The target, a winged helix-turn-helix domain-containing protein from Prevotellaceae: MTLEEKAGTLAGKVWEFLNAAGAANEKEIMKGIKVRRSTEFYLAIGWLLREGKLNIAGKDDNLTFSLK

The starting antibody Fv: VH: EVQLLESGGGLVQPGGSLRLSCAASGFTFHVFGMSWVRQAPGKGLEWVSSISWDGDDLYYADSVKGRFTISRDNSKNTLYLQMNSLRAEDTAVYYCARLVLTFSSKPDSKHVWGQGTTVTVSS VL: QAVLTQPASLSASPGASASLTCTLRSGLKIAQRNVYWYQQKPGSPPQYLLRYDHGGQKQQGSGVPSRFSGSKDASANAGILLISGLQSEDEADYYCMIVLGVDAVFGGGTKLTVL

Co-folded model of the target and the binder:
């Protein structure tokens, strides 16, 4: 699996998680999509941000993610 | 027409096993996550298990972990639930469902429920 | 303590409105959660009604009448299903559900009687 394919797959998983659950933080999303490394999580976040699909609220280490 | 048809329920003794099947039709089965939800007689709904579209991610309620195994065969459009070490409290109607709570390869906003299949665990 | 609490029963007259509550336990915030609602009639599987999402948007199920609507009461930490213009066919069990992680968590259900 190429890095691009991995990033797209993870972005899809984050999208589906938020679509089902609502707003959530990094820890909750990583647990739900079974991702152990924050670098992989932020690959997915970067992808979704590029597509304009995320709202991000909060400060510093207390960020909450949701779909637009 | 979108349909989910469960089968394989029946009467079984405690400690026994059953395998439930769910035949899917009318939608592209292999791109959607799938779930089992059960309902004991006169009781509410209880989520049992979910599986991702590709079968790589499996999820279980604590009450069934280690005893139940969810699987799918995308070539046959079929979802399975292998139930081992059955207990009286597993007695319920078991629904096959496509819910917005499992990982799909496409966005999913549609909820589909089967008719249910009845499992009775009794001595 | 149950994650979601619903009253066991509720009665309302034909033509009136019914407000069905779904209270999330303390420590979790209903404002951050999508709330899903299902109707179940005797002998039938559940039917999806609607969801009221974290951003206040509604997603109505296919063929579900507009007299079914959702909301939240943040001060009570509760989701609400409102059924206006009650009809005898609305007599059913109603379940709320949230997705907690990847798990579906259902409330205990409310039996609505239309008298």
């Amino acid at each position: 699996m190429t890095l691009e394919e991995k990033a797209g797959t993870l972005a899809g998983k984050v999208w589906e998680f938020l679509n089902a659950a609502g707003a959530a933080n990094e820890k909750e999303i990583m647990k739900g999509i079974k991702v152990r490394r924050s670098t992989e999580f932020y690959l997915a976040i970067g992808w979704l941000l590029r597509e304009g699909k995320l709202n991000i609220a909060g400060k510093d280490d207390n960020l909450t993610f949701s779909l637009k | 027409e979108v349909q989910l048809l469960e089968s394989g329920g029946g009467l079984v003794q405690p400690g026994g096993s059953l395998r439930l099947s769910c035949a899917a039709s009318g939608f592209t089965f292999h791109v959607f996550g799938m779930s089992w939800v059960r309902q004991a007689p006169g009781k509410g709904l209880e989520w049992v298990s979910s599986i991702s579209w590709d079968g790589d991610d499996l999820y279980y309620a604590d009450s069934v972990k280690g005893r139940f195994t969810i699987s799918r065969d995308n070539s046959k459009n079929t979802l399975y639930l292998q139930m081992n070490s059955l207990r009286a409290e597993d007695t319920a109607v078991y629904y096959c469902a496509r819910l917005v709570l499992t990982f799909s390869s496409k966005p999913d906003s549609k909820h589909v429920w089967g008719q249910g299949t009845t499992v009775t665990v009794s001595s | 303590q149950a994650v979601l609490t619903q009253p066991a029963s509720l009665s309302a007259s034909p033509g009136a409105s019914a407000s069905l509550t779904c209270t999330l336990r303390s420590g979790l915030k209903i404002a951050q959660r999508n709330v899903y609602w299902y109707q179940q009639k005797p002998g039938s599987p559940p039917q999806y009604l609607l969801r009221y999402d974290h951003g206040g948007q509604k997603q109505q199920g296919s063929g579900v009448p507009s007299r079914f609507s959702g909301s939240k009461d943040a001060s009570a930490n509760a989701g609400i299903l409102l059924i206006s213009g009650l009809q005898s066919e609305d007599e059913a069990d109603y379940y709320c559900m949230i997705v907690l992680g990847v798990d579906a968590v259902f409330g205990g259900g409310t039996k609505l009687t239309v008298l």

The site centred on the target helix carrying Lys13 to Ala21, the following loop, and the stretch from Gly32 to Lys34. Binder residues are prefixed H: or L:, target residues have no prefix, and numbering is sequential along each chain. All structures and binding effects here were computed, and none was measured.

Step 1 combined H:Phe103Tyr and L:Asn34Pro. The phenylalanine had rested against Lys13, Phe17 and Ile33, while the asparagine had hydrogen-bonded to the backbone of Asn19, Ala20 and Ala21. The pair was predicted to be very harmful, leaving no reliable pose. Proline cannot donate hydrogen bonds, which may explain the loss.

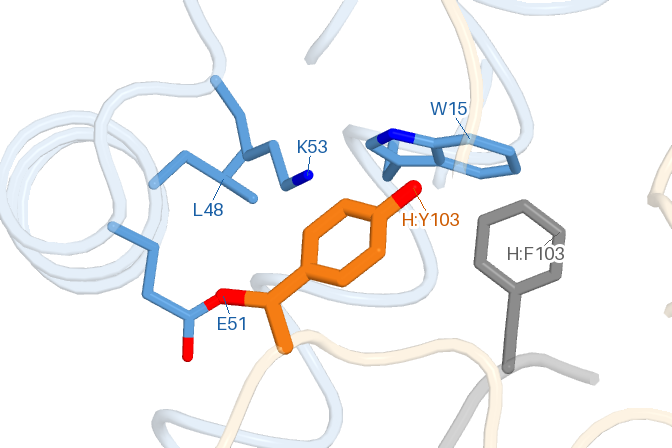
H:Phe103Tyr near Trp15 and Glu51, with the old binder superimposed on the new pose, the old side chain gray, the new orange and the target blue. These views use one predicted model apiece and draw its polar contacts as dashes; only those that persist from model to model count as bonds in the text.

Step 2 repeated H:Phe103Tyr with L:Gly56Ser, outside the contact area, and L:Gly101Val, where glycine had grazed Phe17. This variant was predicted to bind more weakly. The tyrosine reached Trp15 and Glu51 and the valine met Glu28 and Lys31, but H:Pro107 lost Trp15 and L:Val102 lost Gly32. Added bulk may have shifted the fit.

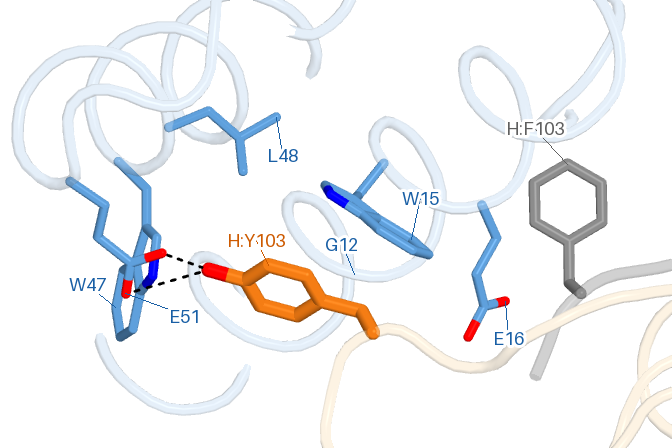
H:Phe103Tyr with Gly12, Trp15, Leu48 and Glu51, binders superimposed.

Step 3 made H:Leu58Ile, L:Lys29Asn and L:His54Ser. The leucine's backbone had bonded to Lys34, the lysine had no steady partner, and the histidine had covered Gly22, Ala23 and Ser66. The set was predicted to be harmless, but was not kept. Isoleucine preserved the backbone bond and serine touched only Gly22, suggesting that the histidine ring was dispensable.

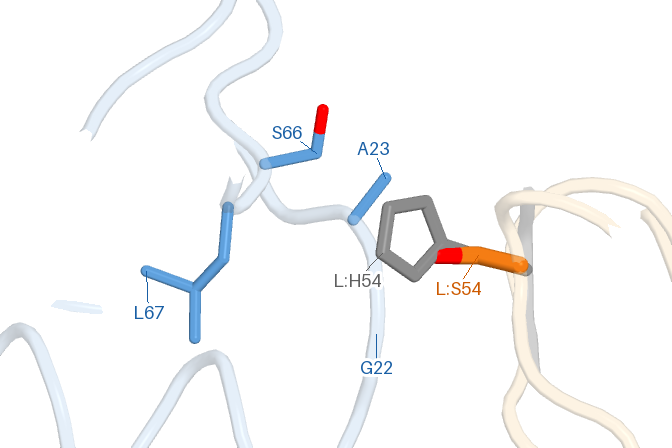
L:His54Ser beside Gly22, Ala23 and Ser66.

Step 4 paired H:Asp108Glu, at the fringe near Glu16 and Asn19, with L:Val99Asp, where valine had lain against Ala20 and Ala21. Predicted binding was far weaker, with no dependable pose. Burying a charge against two methyl groups was the likely cost.

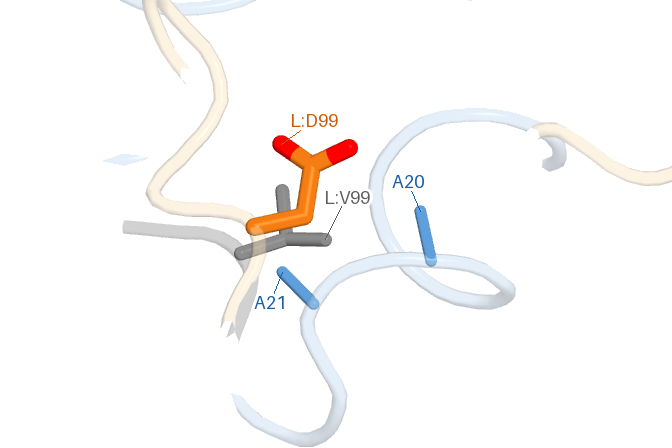
L:Val99Asp beside Ala20 and Ala21.

Step 5 joined L:His54Ser to H:Asp56Ser and L:Ala104Tyr, two positions without steady contacts. Together they were predicted to be harmful. L:Ser54 bonded to the Ala23 backbone and H:Ser56 brushed Lys13. Step 3 had tolerated L:His54Ser, implicating the other mutations, though the contacts offered no explanation.

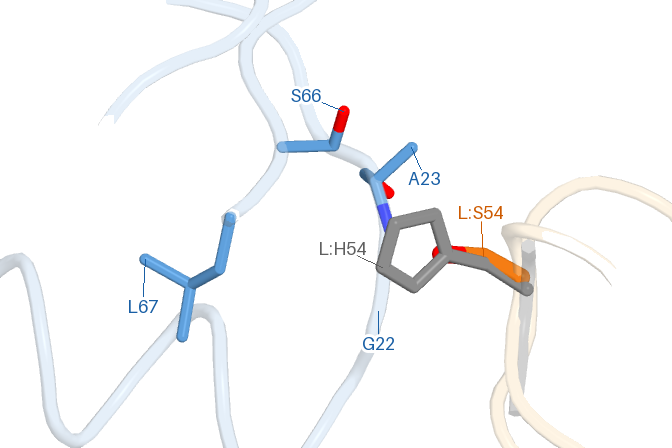
L:His54Ser with Gly22, Ala23, Ser66 and Leu67.

Step 6 introduced H:Lys106Tyr, H:Asp108Leu and L:Arg33Tyr. Both heavy-chain residues had skimmed Glu16, and the arginine had formed a salt bridge with Glu28. The design was predicted to bind far more weakly, and its placement was uncertain. Exchanging three charges for bulky neutral groups may have disrupted the polar rim.

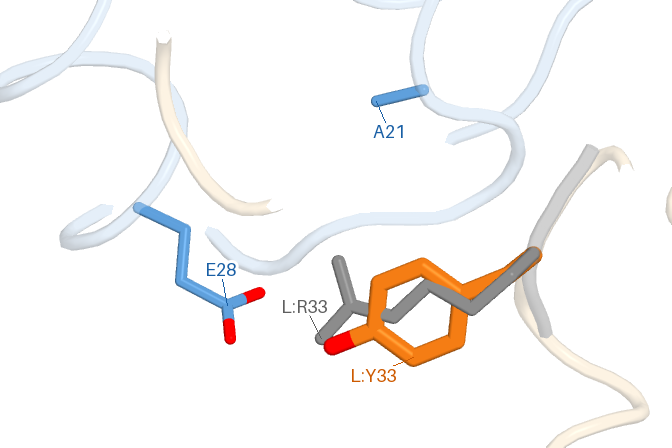
L:Arg33Tyr near Ala21 and Glu28.

Step 7 tried H:Asp108Arg, L:Asn34Trp and L:Arg51Leu. The framework residue L:Arg51 had hydrogen-bonded to Asn19, alongside L:Asn34. The predicted effect was very harmful, and no convincing complex formed. Both light-chain replacements probably left target backbone groups without partners.

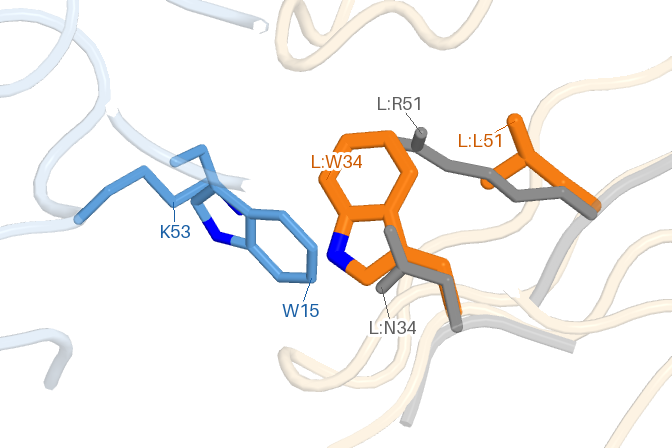
L:Asn34Trp and L:Arg51Leu with Trp15 and Lys53, binders superimposed.

Step 8 made H:Asp57Ala, at a salt bridge to Lys13, and L:Val102Asn, at a contact with Gly32. Binding was predicted to weaken. Asparagine bonded to the Gly32 backbone, but alanine made no lasting contact, so the lost bridge probably went uncompensated.

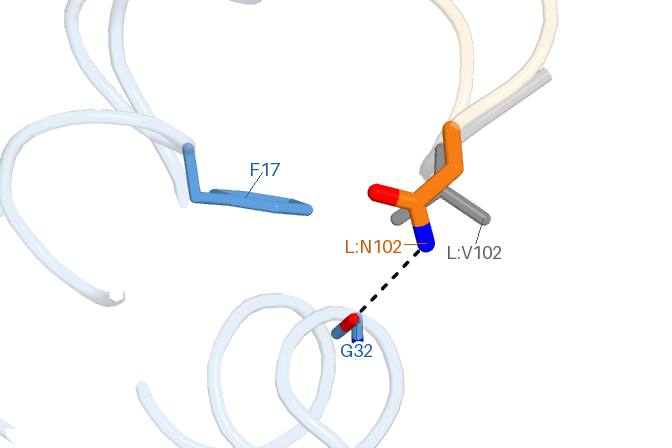
L:Val102Asn beside Phe17 and Gly32.

Step 9 combined H:Lys106His, L:Asn34Leu and L:Val102Phe, at positions that had faced Glu16, the Asn19 to Ala21 backbone and Gly32, respectively. They were predicted to be very harmful, and the pose was unresolved. Leucine resembles asparagine in size but lacks its amide, a plausible cause.

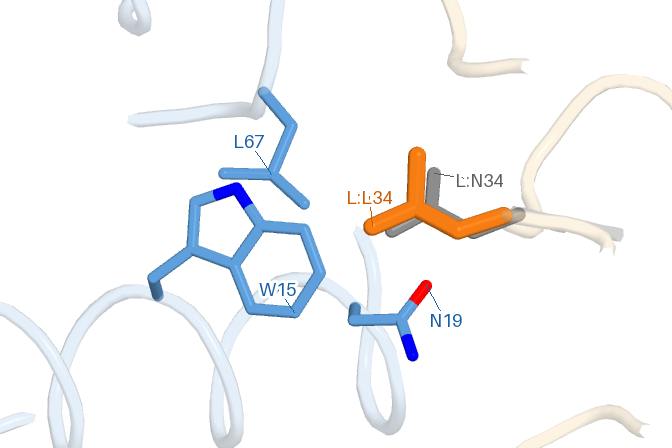
L:Asn34Leu with Trp15, Asn19 and Leu67, binders superimposed.

Step 10 brought H:Ser104His, where serine had lightly touched Glu16, together with L:Asn34Ile at the helix end and L:His54Asn over the following loop. Modelled binding was again far weaker. No trustworthy pose emerged, consistent with a need for the hydrogen bonds of L:Asn34.

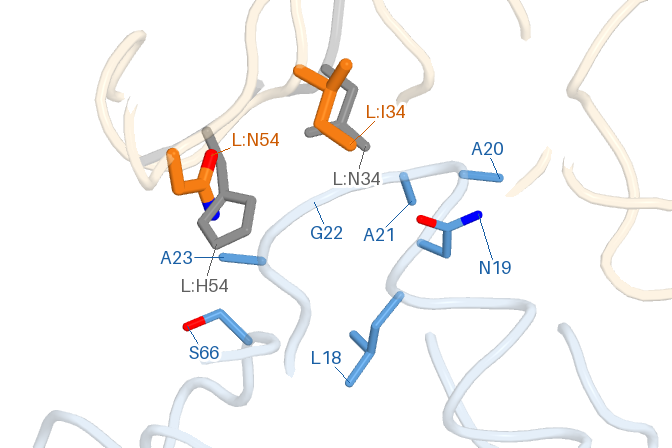
L:Asn34Ile and L:His54Asn around Leu18 to Ala23 and Ser66.

Step 11 made H:Asp57Leu and H:Lys106Glu, replacing the partner of Lys13 and a marginal neighbour of Glu16. The pair was predicted to be helpful, and this design became the current lead. Leucine nestled against Lys13, Ile33 and Lys34, while the glutamate had no steady contact. H:Asp54 and H:Asp56 took over pairing with Lys13, H:Tyr59 bonded to the Gly32 backbone, and L:Arg33 lost Glu28. Leucine probably supplied nonpolar packing that alanine had been too short to offer, although it was never tested alone.

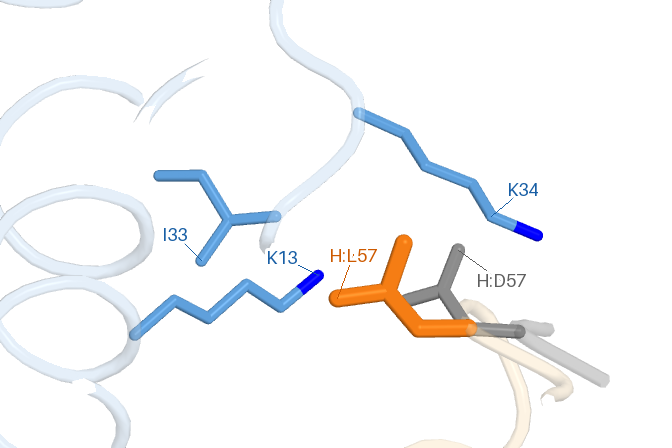
H:Asp57Leu among Lys13, Ile33 and Lys34.

Step 12 altered that leucine with H:Leu57Phe and added L:Gln32Ile and L:Asn34Ile, at residues that had bonded to the backbone of Ala23 and of the helix end. The variant was predicted to bind far more weakly than the current lead, without a settled pose. Losing L:Asn34 was again a likely reason, leaving the other mutations hard to judge.

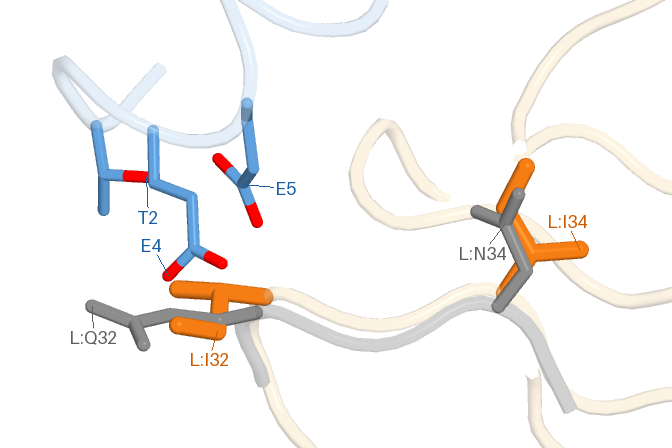
L:Asn34Ile and L:Gln32Ile with Thr2, Glu4 and Glu5, binders superimposed.

Step 13 tested H:Tyr59Val, L:Asn34Arg and L:Arg51Lys. The tyrosine had engaged Gly32 and Lys34, and both light-chain residues had held Asn19. The set was predicted to be very harmful, giving no reliable geometry. Arginine and lysine can donate hydrogen bonds, so reach and shape may have mattered too.

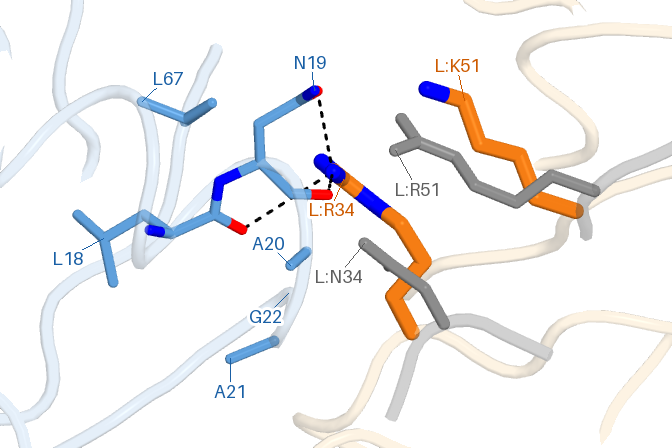
L:Asn34Arg and L:Arg51Lys around Leu18 to Gly22.

Step 14 made H:Trp53Ser, H:Thr102Ser and H:Phe103Tyr. The tryptophan had grazed Thr9, Lys13 and Glu16, and the threonine Trp15 and Glu16. In the current lead, the phenylalanine already lay against Gly12 and Trp15. The design was predicted to bind more tightly, and all three mutations were carried forward.

Tyrosine extended the packing to Glu16 and Leu48, hydrogen-bonded to Trp47 and Glu51, and made a backbone bond to Glu16. H:Leu101 gained Trp15, H:Ser102 kept its light contacts, and H:Ser53 had no steady partner. The hydroxyl seemed to suit this partly polar pocket, but steps 1 and 2 suggested that any benefit depended on the surrounding sequence.

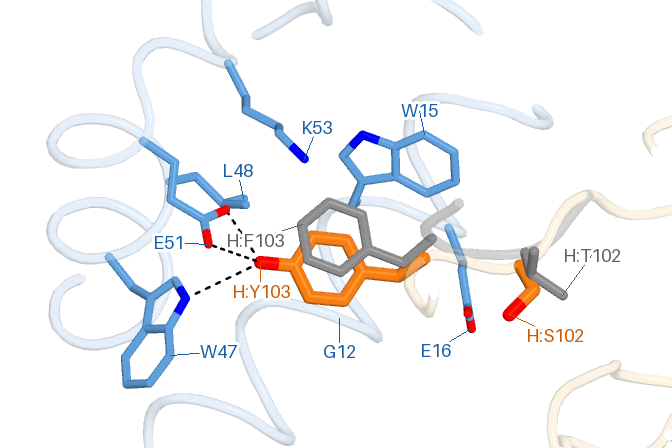
H:Phe103Tyr and H:Thr102Ser with Trp15, Glu16, Trp47 and Glu51.

Step 15 paired H:Leu101Tyr, where leucine had covered Trp15 and Asn19, with L:Gln57Lys, outside the contact area. They were predicted to be harmless, and the current lead stayed. Tyrosine kept the same partners while H:Tyr103 lost its bond to Trp47, so the larger side chain apparently added little.

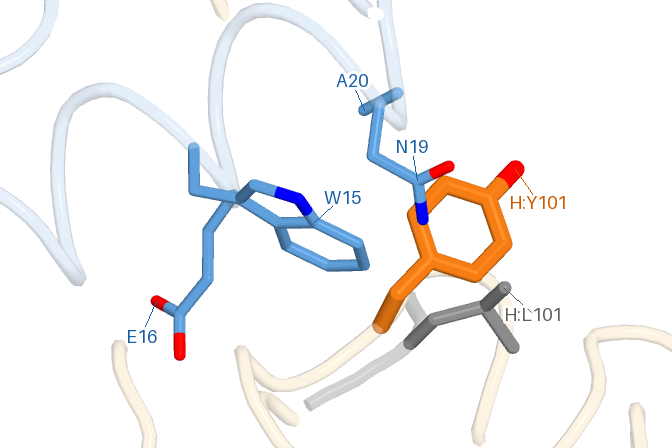
H:Leu101Tyr beside Trp15 and Asn19.

Step 16 combined L:Gln57Lys with H:Val100Leu and L:Val102Glu. The heavy-chain valine had just reached Ala20, and the light-chain valine had sat against Phe17 and Gly32. The variant was predicted to bind more weakly. Leucine met Ala20 more fully, but glutamate only brushed Lys31 and Gly32, suggesting that lost nonpolar packing outweighed any gain.

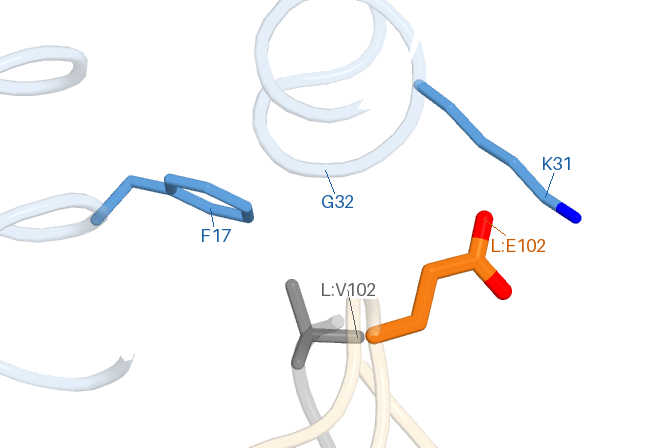
L:Val102Glu near Phe17, Lys31 and Gly32.

The best design came from step 14 and was predicted to bind far more tightly than the start. It carried H:Trp53Ser, H:Asp57Leu, H:Thr102Ser, H:Phe103Tyr and H:Lys106Glu: VH: EVQLLESGGGLVQPGGSLRLSCAASGFTFHVFGMSWVRQAPGKGLEWVSSISSDGDLLYYADSVKGRFTISRDNSKNTLYLQMNSLRAEDTAVYYCARLVLSYSSEPDSKHVWGQGTTVTVSS VL: QAVLTQPASLSASPGASASLTCTLRSGLKIAQRNVYWYQQKPGSPPQYLLRYDHGGQKQQGSGVPSRFSGSKDASANAGILLISGLQSEDEADYYCMIVLGVDAVFGGGTKLTVL

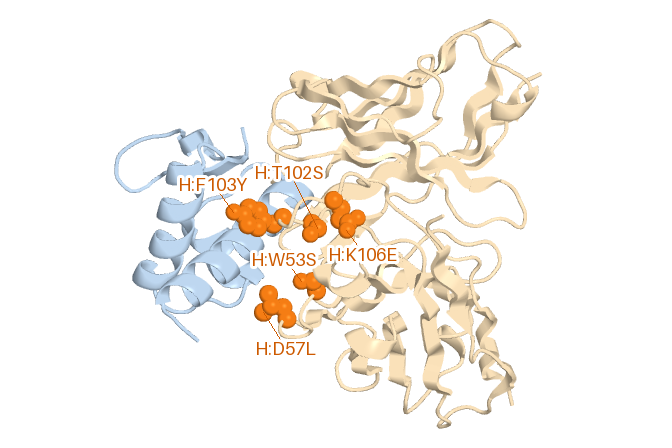
The final complex, with the target pale blue, the binder pale orange and the changed side chains as orange spheres.

Overall, the predictions favored hydrogen-bond donors facing the target backbone at the helix end, namely L:Asn34, L:Tyr36 and L:Arg51, with compact nonpolar side chains at L:Val99 and L:Val102. In the heavy chain, they favored H:Leu57 against Ile33 and the neighbouring lysines, acidic H:Asp54 and H:Asp56 beside Lys13, and H:Tyr59 near Gly32. Leucine or tyrosine at H:101 could cover Trp15, while H:Tyr103, in a suitable background, offered both a ring and a partner for Trp47 and Glu51.

The predictions argued most consistently against replacing L:Asn34, and also against acidic residues at L:99 or L:102 and alanine at H:57. Because every step changed several residues, each preference remained an inference.